# Mutating a nanobody against a Thermoprotei dehydrogenase

The target is a protein related to the short-chain alcohol dehydrogenases, from the archaeal group Thermoprotei, and may be a single domain. The binder is a 122-residue nanobody.

Target sequence: MVNNAGIIDYSTAEELTPERWDEVIKVDLSGQFYVIKHLLPLLKKAPWAAIVNVTSISGETGNVVAGVAYAAAKAGLIGLTKKLAIELAKYGIRVNAVAPSFVETDMTASLLSDQARRAQILSLHPLNRIARPEDVAEAIYFLANPLTAGNITGHVLNVNGGRYT

Starting binder: QVQLQESGGGLVQAGGSLRLSCAASGSGFSVLEMGWYRQAPGKEREFVATIKRSGSTNYADSVKGRFTISRDNAKNTVYLQMNSLKPEDTAVYYCAVVVIKILGVFLFLKYWGQGTQVTVSS

Predicted starting complex, target first:
Amino acid sequence: MVNNAGIIDYSTAEELTPERWDEVIKVDLSGQFYVIKHLLPLLKKAPWAAIVNVTSISGETGNVVAGVAYAAAKAGLIGLTKKLAIELAKYGIRVNAVAPSFVETDMTASLLSDQARRAQILSLHPLNRIARPEDVAEAIYFLANPLTAGNITGHVLNVNGGRYT
Amino acid sequence: QVQLQESGGGLVQAGGSLRLSCAASGSGFSVLEMGWYRQAPGKEREFVATIKRSGSTNYADSVKGRFTISRDNAKNTVYLQMNSLKPEDTAVYYCAVVVIKILGVFLFLKYWGQGTQVTVSS
Repeated sequence: MVNNAGIIDYSTAEELTPERWDEVIKVDLSGQFYVIKHLLPLLKKAPWAAIVNVTSISGETGNVVAGVAYAAAKAGLIGLTKKLAIELAKYGIRVNAVAPSFVETDMTASLLSDQARRAQILSLHPLNRIARPEDVAEAIYFLANPLTAGNITGHVLNVNGGRYT
Repeated sequence: QVQLQESGGGLVQAGGSLRLSCAASGSGFSVLEMGWYRQAPGKEREFVATIKRSGSTNYADSVKGRFTISRDNAKNTVYLQMNSLKPEDTAVYYCAVVVIKILGVFLFLKYWGQGTQVTVSS
């Protein structure tokens, strides 16, 4: 996964405060829409443009360790992707998303240094590997390129090693 | 708003050198990839070089070894050092922004500046 701003939360519904819920939604969902809205005039002026949102397996299935607020935010990004794809098609702007599972990043490095935890995470992925940021980046570039993905819009591309299908 | 300002073009004798620069101005975003394209009279606009924020570069075969792309990430400025210039390098050179990242959103576009003329005389 490309390192991006956002927060992950592991709180169960019983643990989660309304204030923490609002914070996760504001950062992980609302903030991404605000960015798109702010830059939309630039995208419309360009002779060519595309948008790729980074969501998560947590927005697609409940069988994950991430908490309810994070899951809701990531599912919201899927809805946003699909709706914007339709709205922005008249400008020739395609809108897609990638949905990674676990990615080796600076944010996850400490978690992955524990060999038992690493083995648990690996066992969830039929391809028996943890994605690198480059795996996610290649998927993002594929979706953005009009020569390879010119008839693809509103799509959520799973980059999850087969963990969820 | 992103604005691109190219500079450094001009007339030069074959075998000479020029250095082009292009600043991308605007706030609230990272420019992940910038580059240079060129268009000779009567020809299609063609790729010259790109550089990612990481420093990774890519060059057209026709300019490898003669042209060097570099960038100053703090200024969102890209440079093209053109050495051993040939008359075939005569073209309008366009600065381009290719990829912008903000938060978890990647914006892909080809956004061109106005271009700067490079003329290489025999």

Numbering is sequential along each chain, with no antibody scheme. The site is largely hydrophobic, comprising a target helix around Val35 and Leu39, a strand from Trp48 to Val54, and another helix bearing Ile140 and Tyr141. The starting binder lays its CDR3 along the strand.

Nothing here is measured in a laboratory: every structure and outcome is a computed prediction. Each trial mutates the best design so far, the incumbent, and is compared with it.

## Trial 1: E33D and F106L

Predicted binding after E33D and F106L deteriorates sharply. In the incumbent, CDR1 Glu33 hydrogen-bonds to target Tyr141, while CDR3 Phe106 pairs its backbone with target Val52 and rests against Val54 and Ile140. Both replacements keep the general chemistry but are smaller, so lost reach is a possible cause. The variant yields no reliable pose, and neither mutation can be singled out.

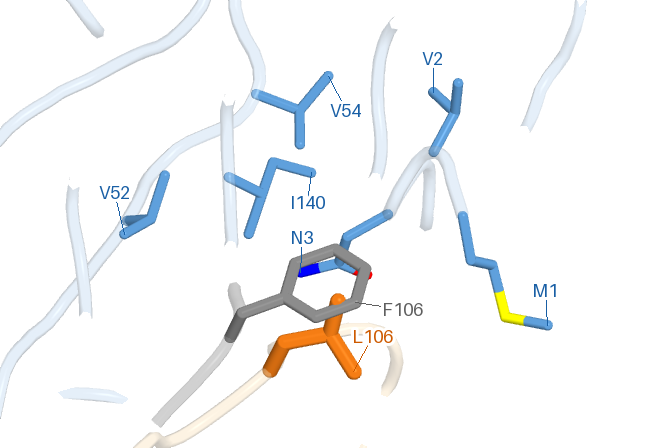
F106L near target Val52, Val54 and Ile140, with the old side chain gray, the new one orange and target residues blue, as in all close-ups. Each close-up shows one of several predicted models, with close polar atoms joined by dashes; the text counts only contacts that most of the models share.

## Trial 2: E33D, K52R and V98M

With E33D, K52R and V98M, predicted affinity improves. In CDR2, Lys52 only grazes target Tyr141, whereas Arg52 lies against it and forms a salt bridge with target Glu138. In CDR3, Val98 has no stable contact, but the longer Met98 reaches target Trp48 and Tyr141. Asp33 keeps the hydrogen bond to Tyr141 and adds packing.

Surrounding that tyrosine plausibly helps, though the credit cannot be divided. All three mutations enter the incumbent.

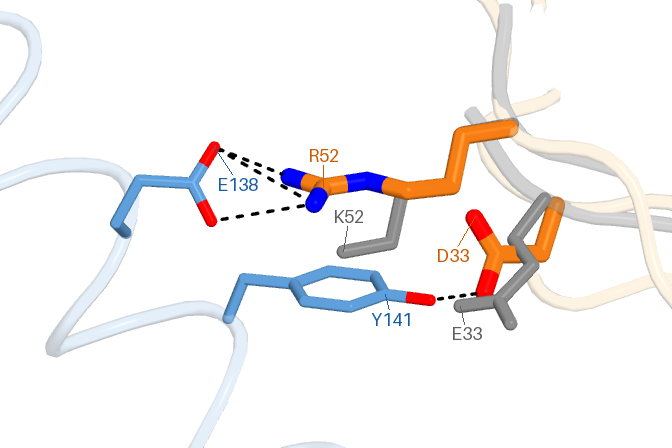
K52R and E33D beside target Glu138 and Tyr141, with the old binder laid onto the new pose.

## Trial 3: R52V and F106S

Should R52V and F106S be adopted, the target is predicted to be held far more weakly. Valine cannot reproduce the salt bridge from binder Arg52 to target Glu138. Serine puts a small polar group where Phe106 covers target Val52, Val54 and Ile140. Either loss could explain why the complex cannot be modelled with confidence.

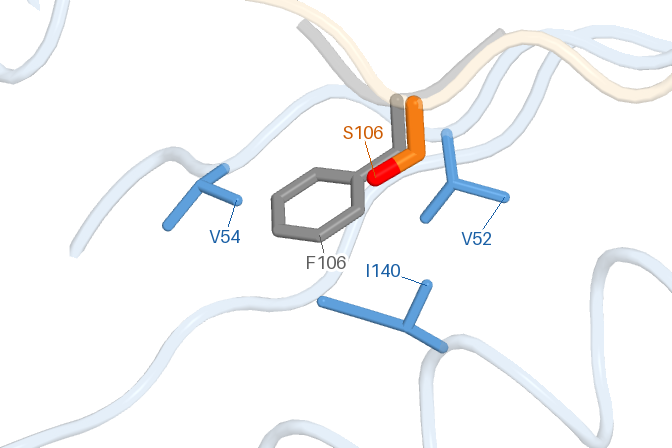
F106S near target Val52, Val54 and Ile140.

## Trial 4: I102Q, V105L and L107S

Together, I102Q, V105L and L107S greatly weaken predicted binding, leaving no dependable pose. In the incumbent's CDR3, Ile102 merely brushes target Asn3, Val105 sits against Gln32 and Ile36, and Leu107 nestles among Leu39, Leu43 and Ile51. Serine in that hydrophobic cluster is the likeliest problem, although a bulkier residue at binder position 105 could also crowd the helix.

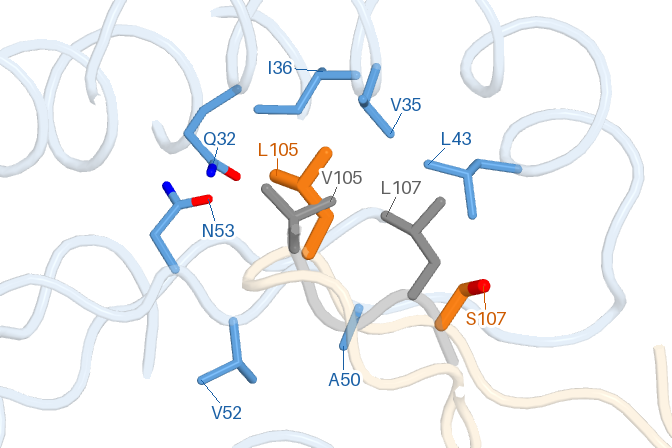
V105L and L107S among target Gln32, Val35, Ile36 and Leu43.

## Trial 5: K101I and F106D

Following K101I and F106D, the binder is expected to bind much more weakly. CDR3 Lys101 lies against target Leu39, a neighbor that should suit isoleucine. Aspartate, however, brings a charge to the nonpolar patch of target Val52, Val54 and Ile140 that Phe106 covers. The cost of burying it is the more plausible cause, but there is no credible pose to inspect.

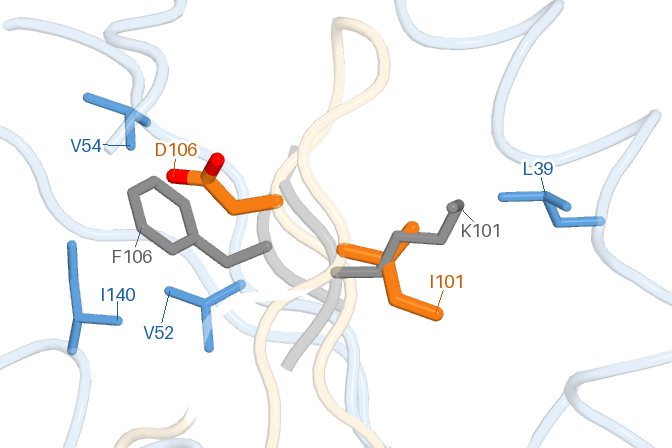
F106D and K101I with target Leu39, Val52, Val54 and Ile140.

## Trial 6: D33E and V105R

Computed binding after D33E and V105R deteriorates severely, and no trustworthy pose emerges. D33E restores a glutamate that already hydrogen-bonds to target Tyr141 in the starting design. Suspicion therefore falls on V105R, which puts a long, charged side chain where compact valine fits against target Gln32 and Ile36.

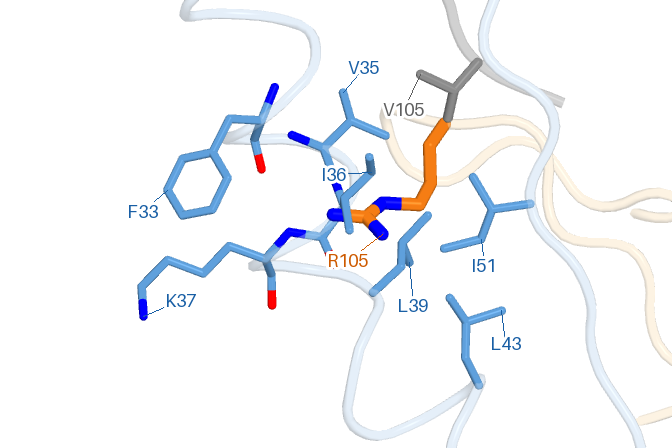
V105R near target Val35, Ile36 and Leu39, with the variant laid onto the earlier design's pose.

## Trial 7: T50P, K101Q and L103Y

With T50P, K101Q and L103Y, predicted affinity is about maintained. CDR2 Thr50 hardly touches target Leu147, and proline has no consistent contact. Gln101 gives up lysine's contact with target Leu39 and skims Asn3 and Asn4. In CDR3, Tyr103 keeps leucine's contact with target Val35 and adds Ala5.

Elsewhere, binder Gly104 gains a backbone bond to target Val54, while Met98 leaves Trp48. The mutated positions seem tolerant, or gains and losses cancel. The incumbent stays.

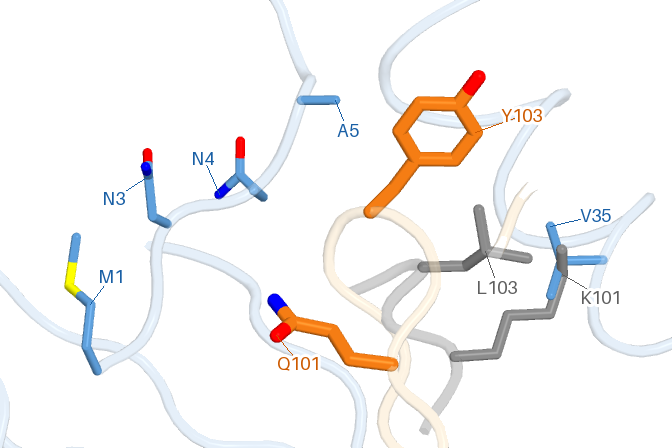
L103Y and K101Q near target Asn3, Asn4, Ala5 and Val35, with the old binder laid onto the new pose.

## Trial 8: R52K and L103D

Should R52K and L103D be adopted, the modelled hold on the target is weaker. Binder Lys52 keeps the positive charge but loses both the salt bridge to target Glu138 and the packing on Tyr141, suggesting that arginine's reach and flat guanidinium group matter. Asp103 still meets target Val35, but a carboxylate suits that nonpolar neighbor less than leucine does. Both may contribute.

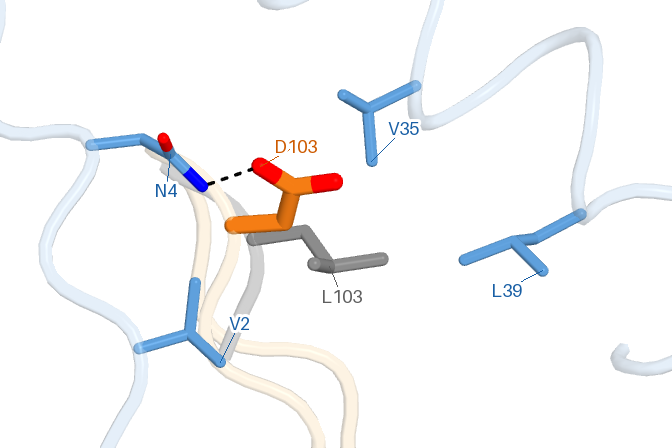
L103D near target Val35 and Leu39.

## Trial 9: D33E and I102E

The pair D33E and I102E has no clear effect on predicted binding. Binder Glu33 hydrogen-bonds to and lies against target Tyr141, just as aspartate does. Glu102 loses only isoleucine's faint contact with target Asn3, so this position appears exposed enough to accept a charge. The incumbent stays, and the tolerance of D33E strengthens the case against V105R in trial 6.

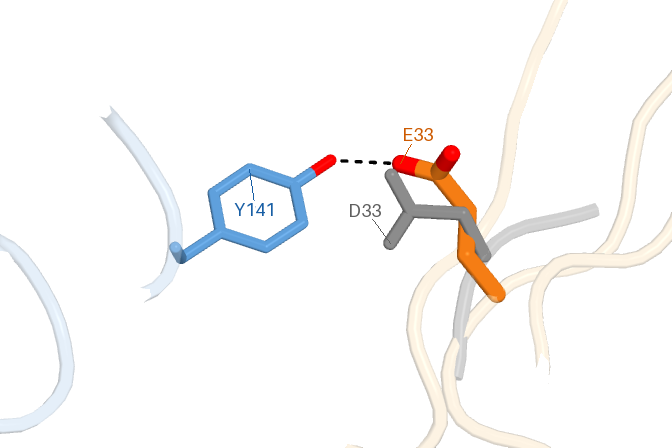
D33E beside target Tyr141.

## Trial 10: F29T and D33K

Following F29T and D33K, the binder is predicted to bind far more weakly, with no convincing pose. Threonine removes the CDR1 ring that rests on target Leu42. Lysine replaces the carboxylate that hydrogen-bonds to target Tyr141, bringing a positive charge to a residue that binder Arg52 also contacts. Either change could be responsible.

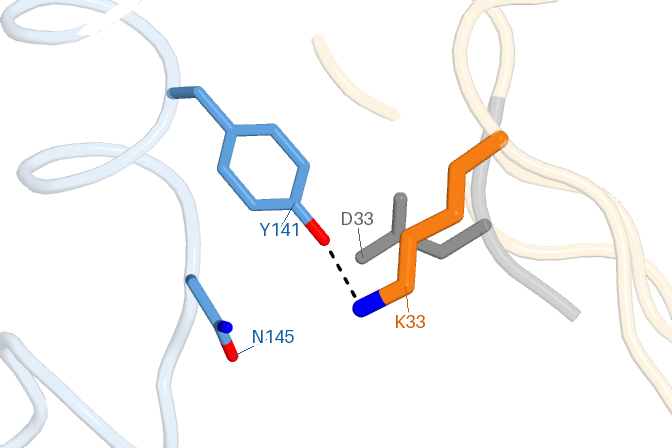
D33K near target Tyr141 and Asn145.

## Trial 11: R52H, M98A and K101F

Predicted binding after R52H, M98A and K101F deteriorates. None of the new residues keeps a stable contact: His52 loses target Glu138 and Tyr141, Ala98 loses Trp48 and Tyr141, and Phe101 loses Leu39. Histidine and alanine are probably too short to span those gaps. Binder Phe108 gains contact with Tyr141, apparently without making up the loss.

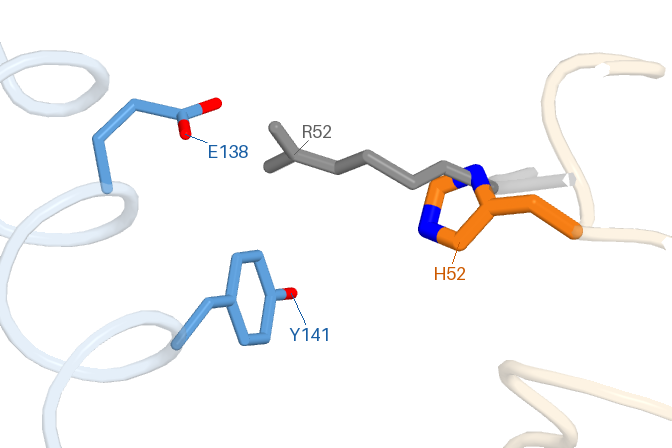
R52H beside target Glu138 and Tyr141.

## Trial 12: F29Y, R52S and K110R

With F29Y, R52S and K110R, computed affinity worsens drastically, and the pose becomes unreliable. Tyrosine adds a hydroxyl to the binder ring touching target Leu42, and serine forfeits the salt bridge to target Glu138. Arginine enlarges CDR3 Lys110, which lies on target Trp48 and pairs with its backbone. Losing Arg52 fits the earlier setbacks, but the other mutations may share the blame.

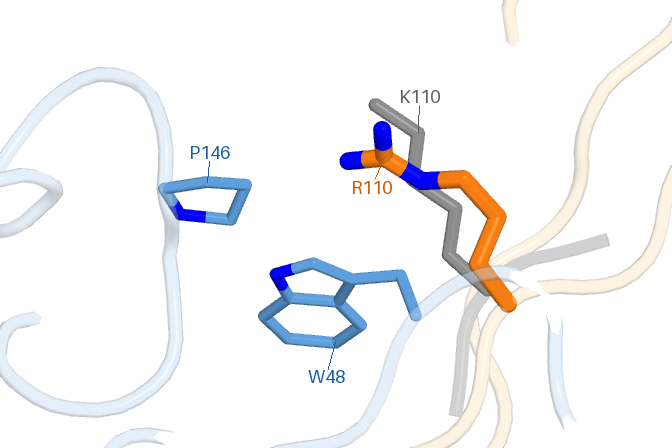
K110R near target Trp48 and Pro146.

## Trial 13: K101I and K110G

Should K101I and K110G be adopted, the target is predicted to be held much more tightly. Binder Ile101 only grazes target Leu39 and Leu42, where lysine rests on Leu39. Gly110 keeps the backbone bond to target Trp48 but gives up the packing against it.

The contacts do not explain the gain. Removing two flexible, charged side chains from a hydrophobic site may help, though neither mutation is isolated. Both enter the incumbent, and the result points further toward F106D as the problem in trial 5.

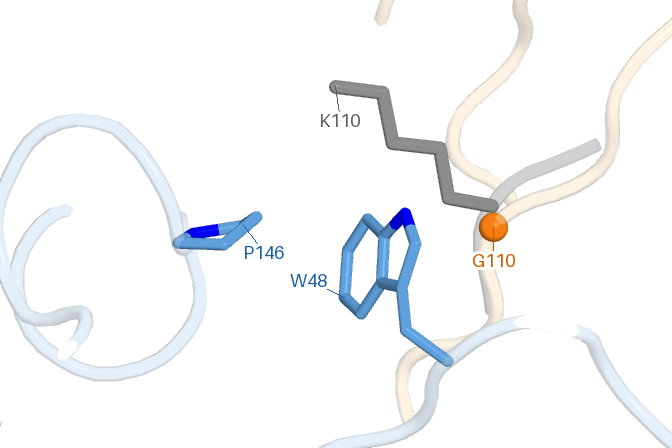
K110G near target Trp48 and Pro146.

## Trial 14: G104L and F108W

Combining G104L and F108W weakens predicted binding heavily, and the model settles on no firm pose. CDR3 Gly104 passes close to target Asn3, Asn4 and Gln32, where leucine may clash or restrict the loop's turn. Phe108 pairs its backbone with target Ala50 and fits among Ala50, Val52, Ile140 and Ala144, a pocket that tryptophan may overfill.

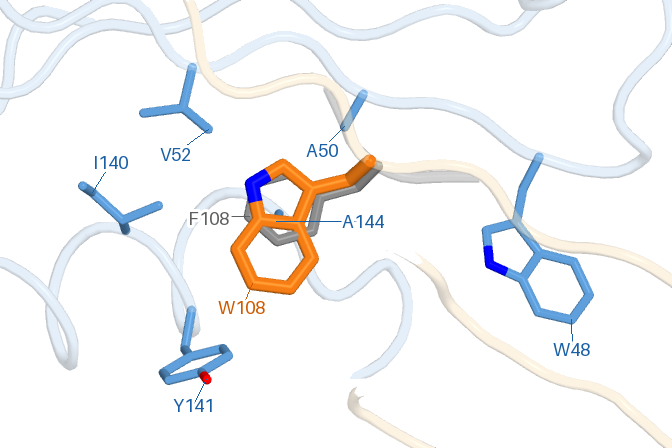
F108W among target Ala50, Val52, Ile140 and Ala144.

## Trial 15: S54N and F106L

Following S54N and F106L, the binder is expected to bind more strongly. CDR2 position 54 has no lasting target contact as either serine or asparagine. Leu106 keeps the backbone bond to target Val52 and the packing on Ile140, but sheds phenylalanine's packing on Val52 and Val54. Binder framework Phe47 regains contact with target Leu147.

These shifts do not clearly account for the gain. F106L also features in the steep decline of trial 1, so its effect probably depends on the surrounding sequence. Both mutations are kept.

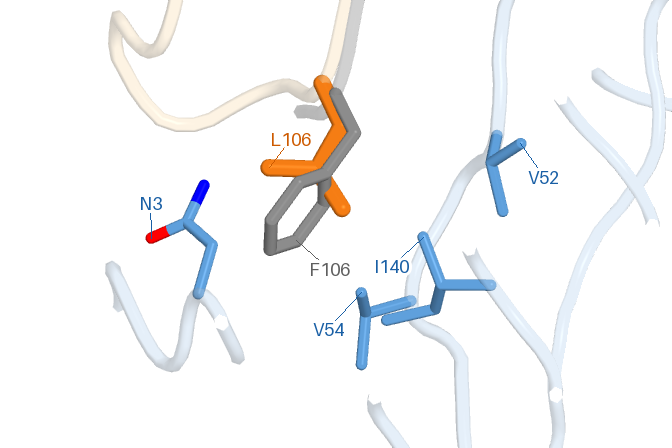
F106L near target Asn3, Val52, Val54 and Ile140.

## What this target wants

The best design overall comes from trial 15 and carries E33D, K52R, S54N, V98M, K101I, F106L and K110G. It has a confidently modelled interface and far better predicted binding than the start.

Final binder: QVQLQESGGGLVQAGGSLRLSCAASGSGFSVLDMGWYRQAPGKEREFVATIRRNGSTNYADSVKGRFTISRDNAKNTVYLQMNSLKPEDTAVYYCAVMVIIILGVLLFLGYWGQGTQVTVSS

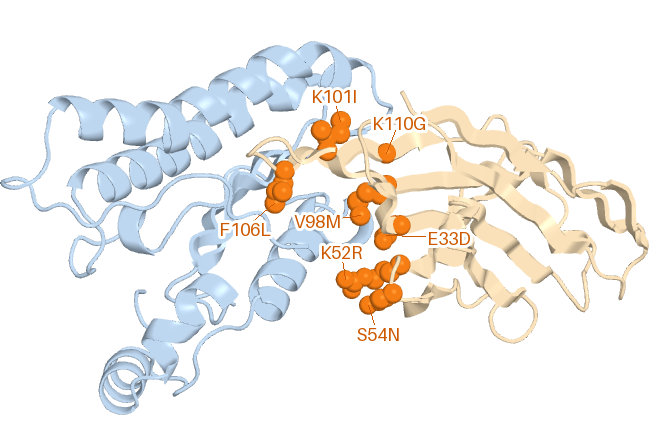
The final complex, with the target pale blue, the binder pale orange and side chains that differ from the start as orange spheres.

The predictions favor a CDR3 that pairs with the target strand, with binder positions 106, 108 and 110 making backbone bonds to target Val52, Ala50 and Trp48. Hydrophobic side chains support it: binder Val105, Leu107 and Leu109 face the target helix spanning Gln32 to Leu43, while Leu106 and Phe108 meet Ile140. Binder Ile101 and Gly110 are favored together over the original lysines.

Around target Tyr141, the predictions favor an acid at binder position 33, methionine at 98, and arginine at 52 to reach target Glu138. Binder position 102 appears permissive, and 103 accepts leucine or tyrosine.

The changes to avoid are replacing binder Arg52, putting polar or charged side chains at 105 to 107, and enlarging 104 and 108 together. Variants altering binder Phe29 also fare poorly. Every trial combines mutations, so each preference for a single position remains an inference.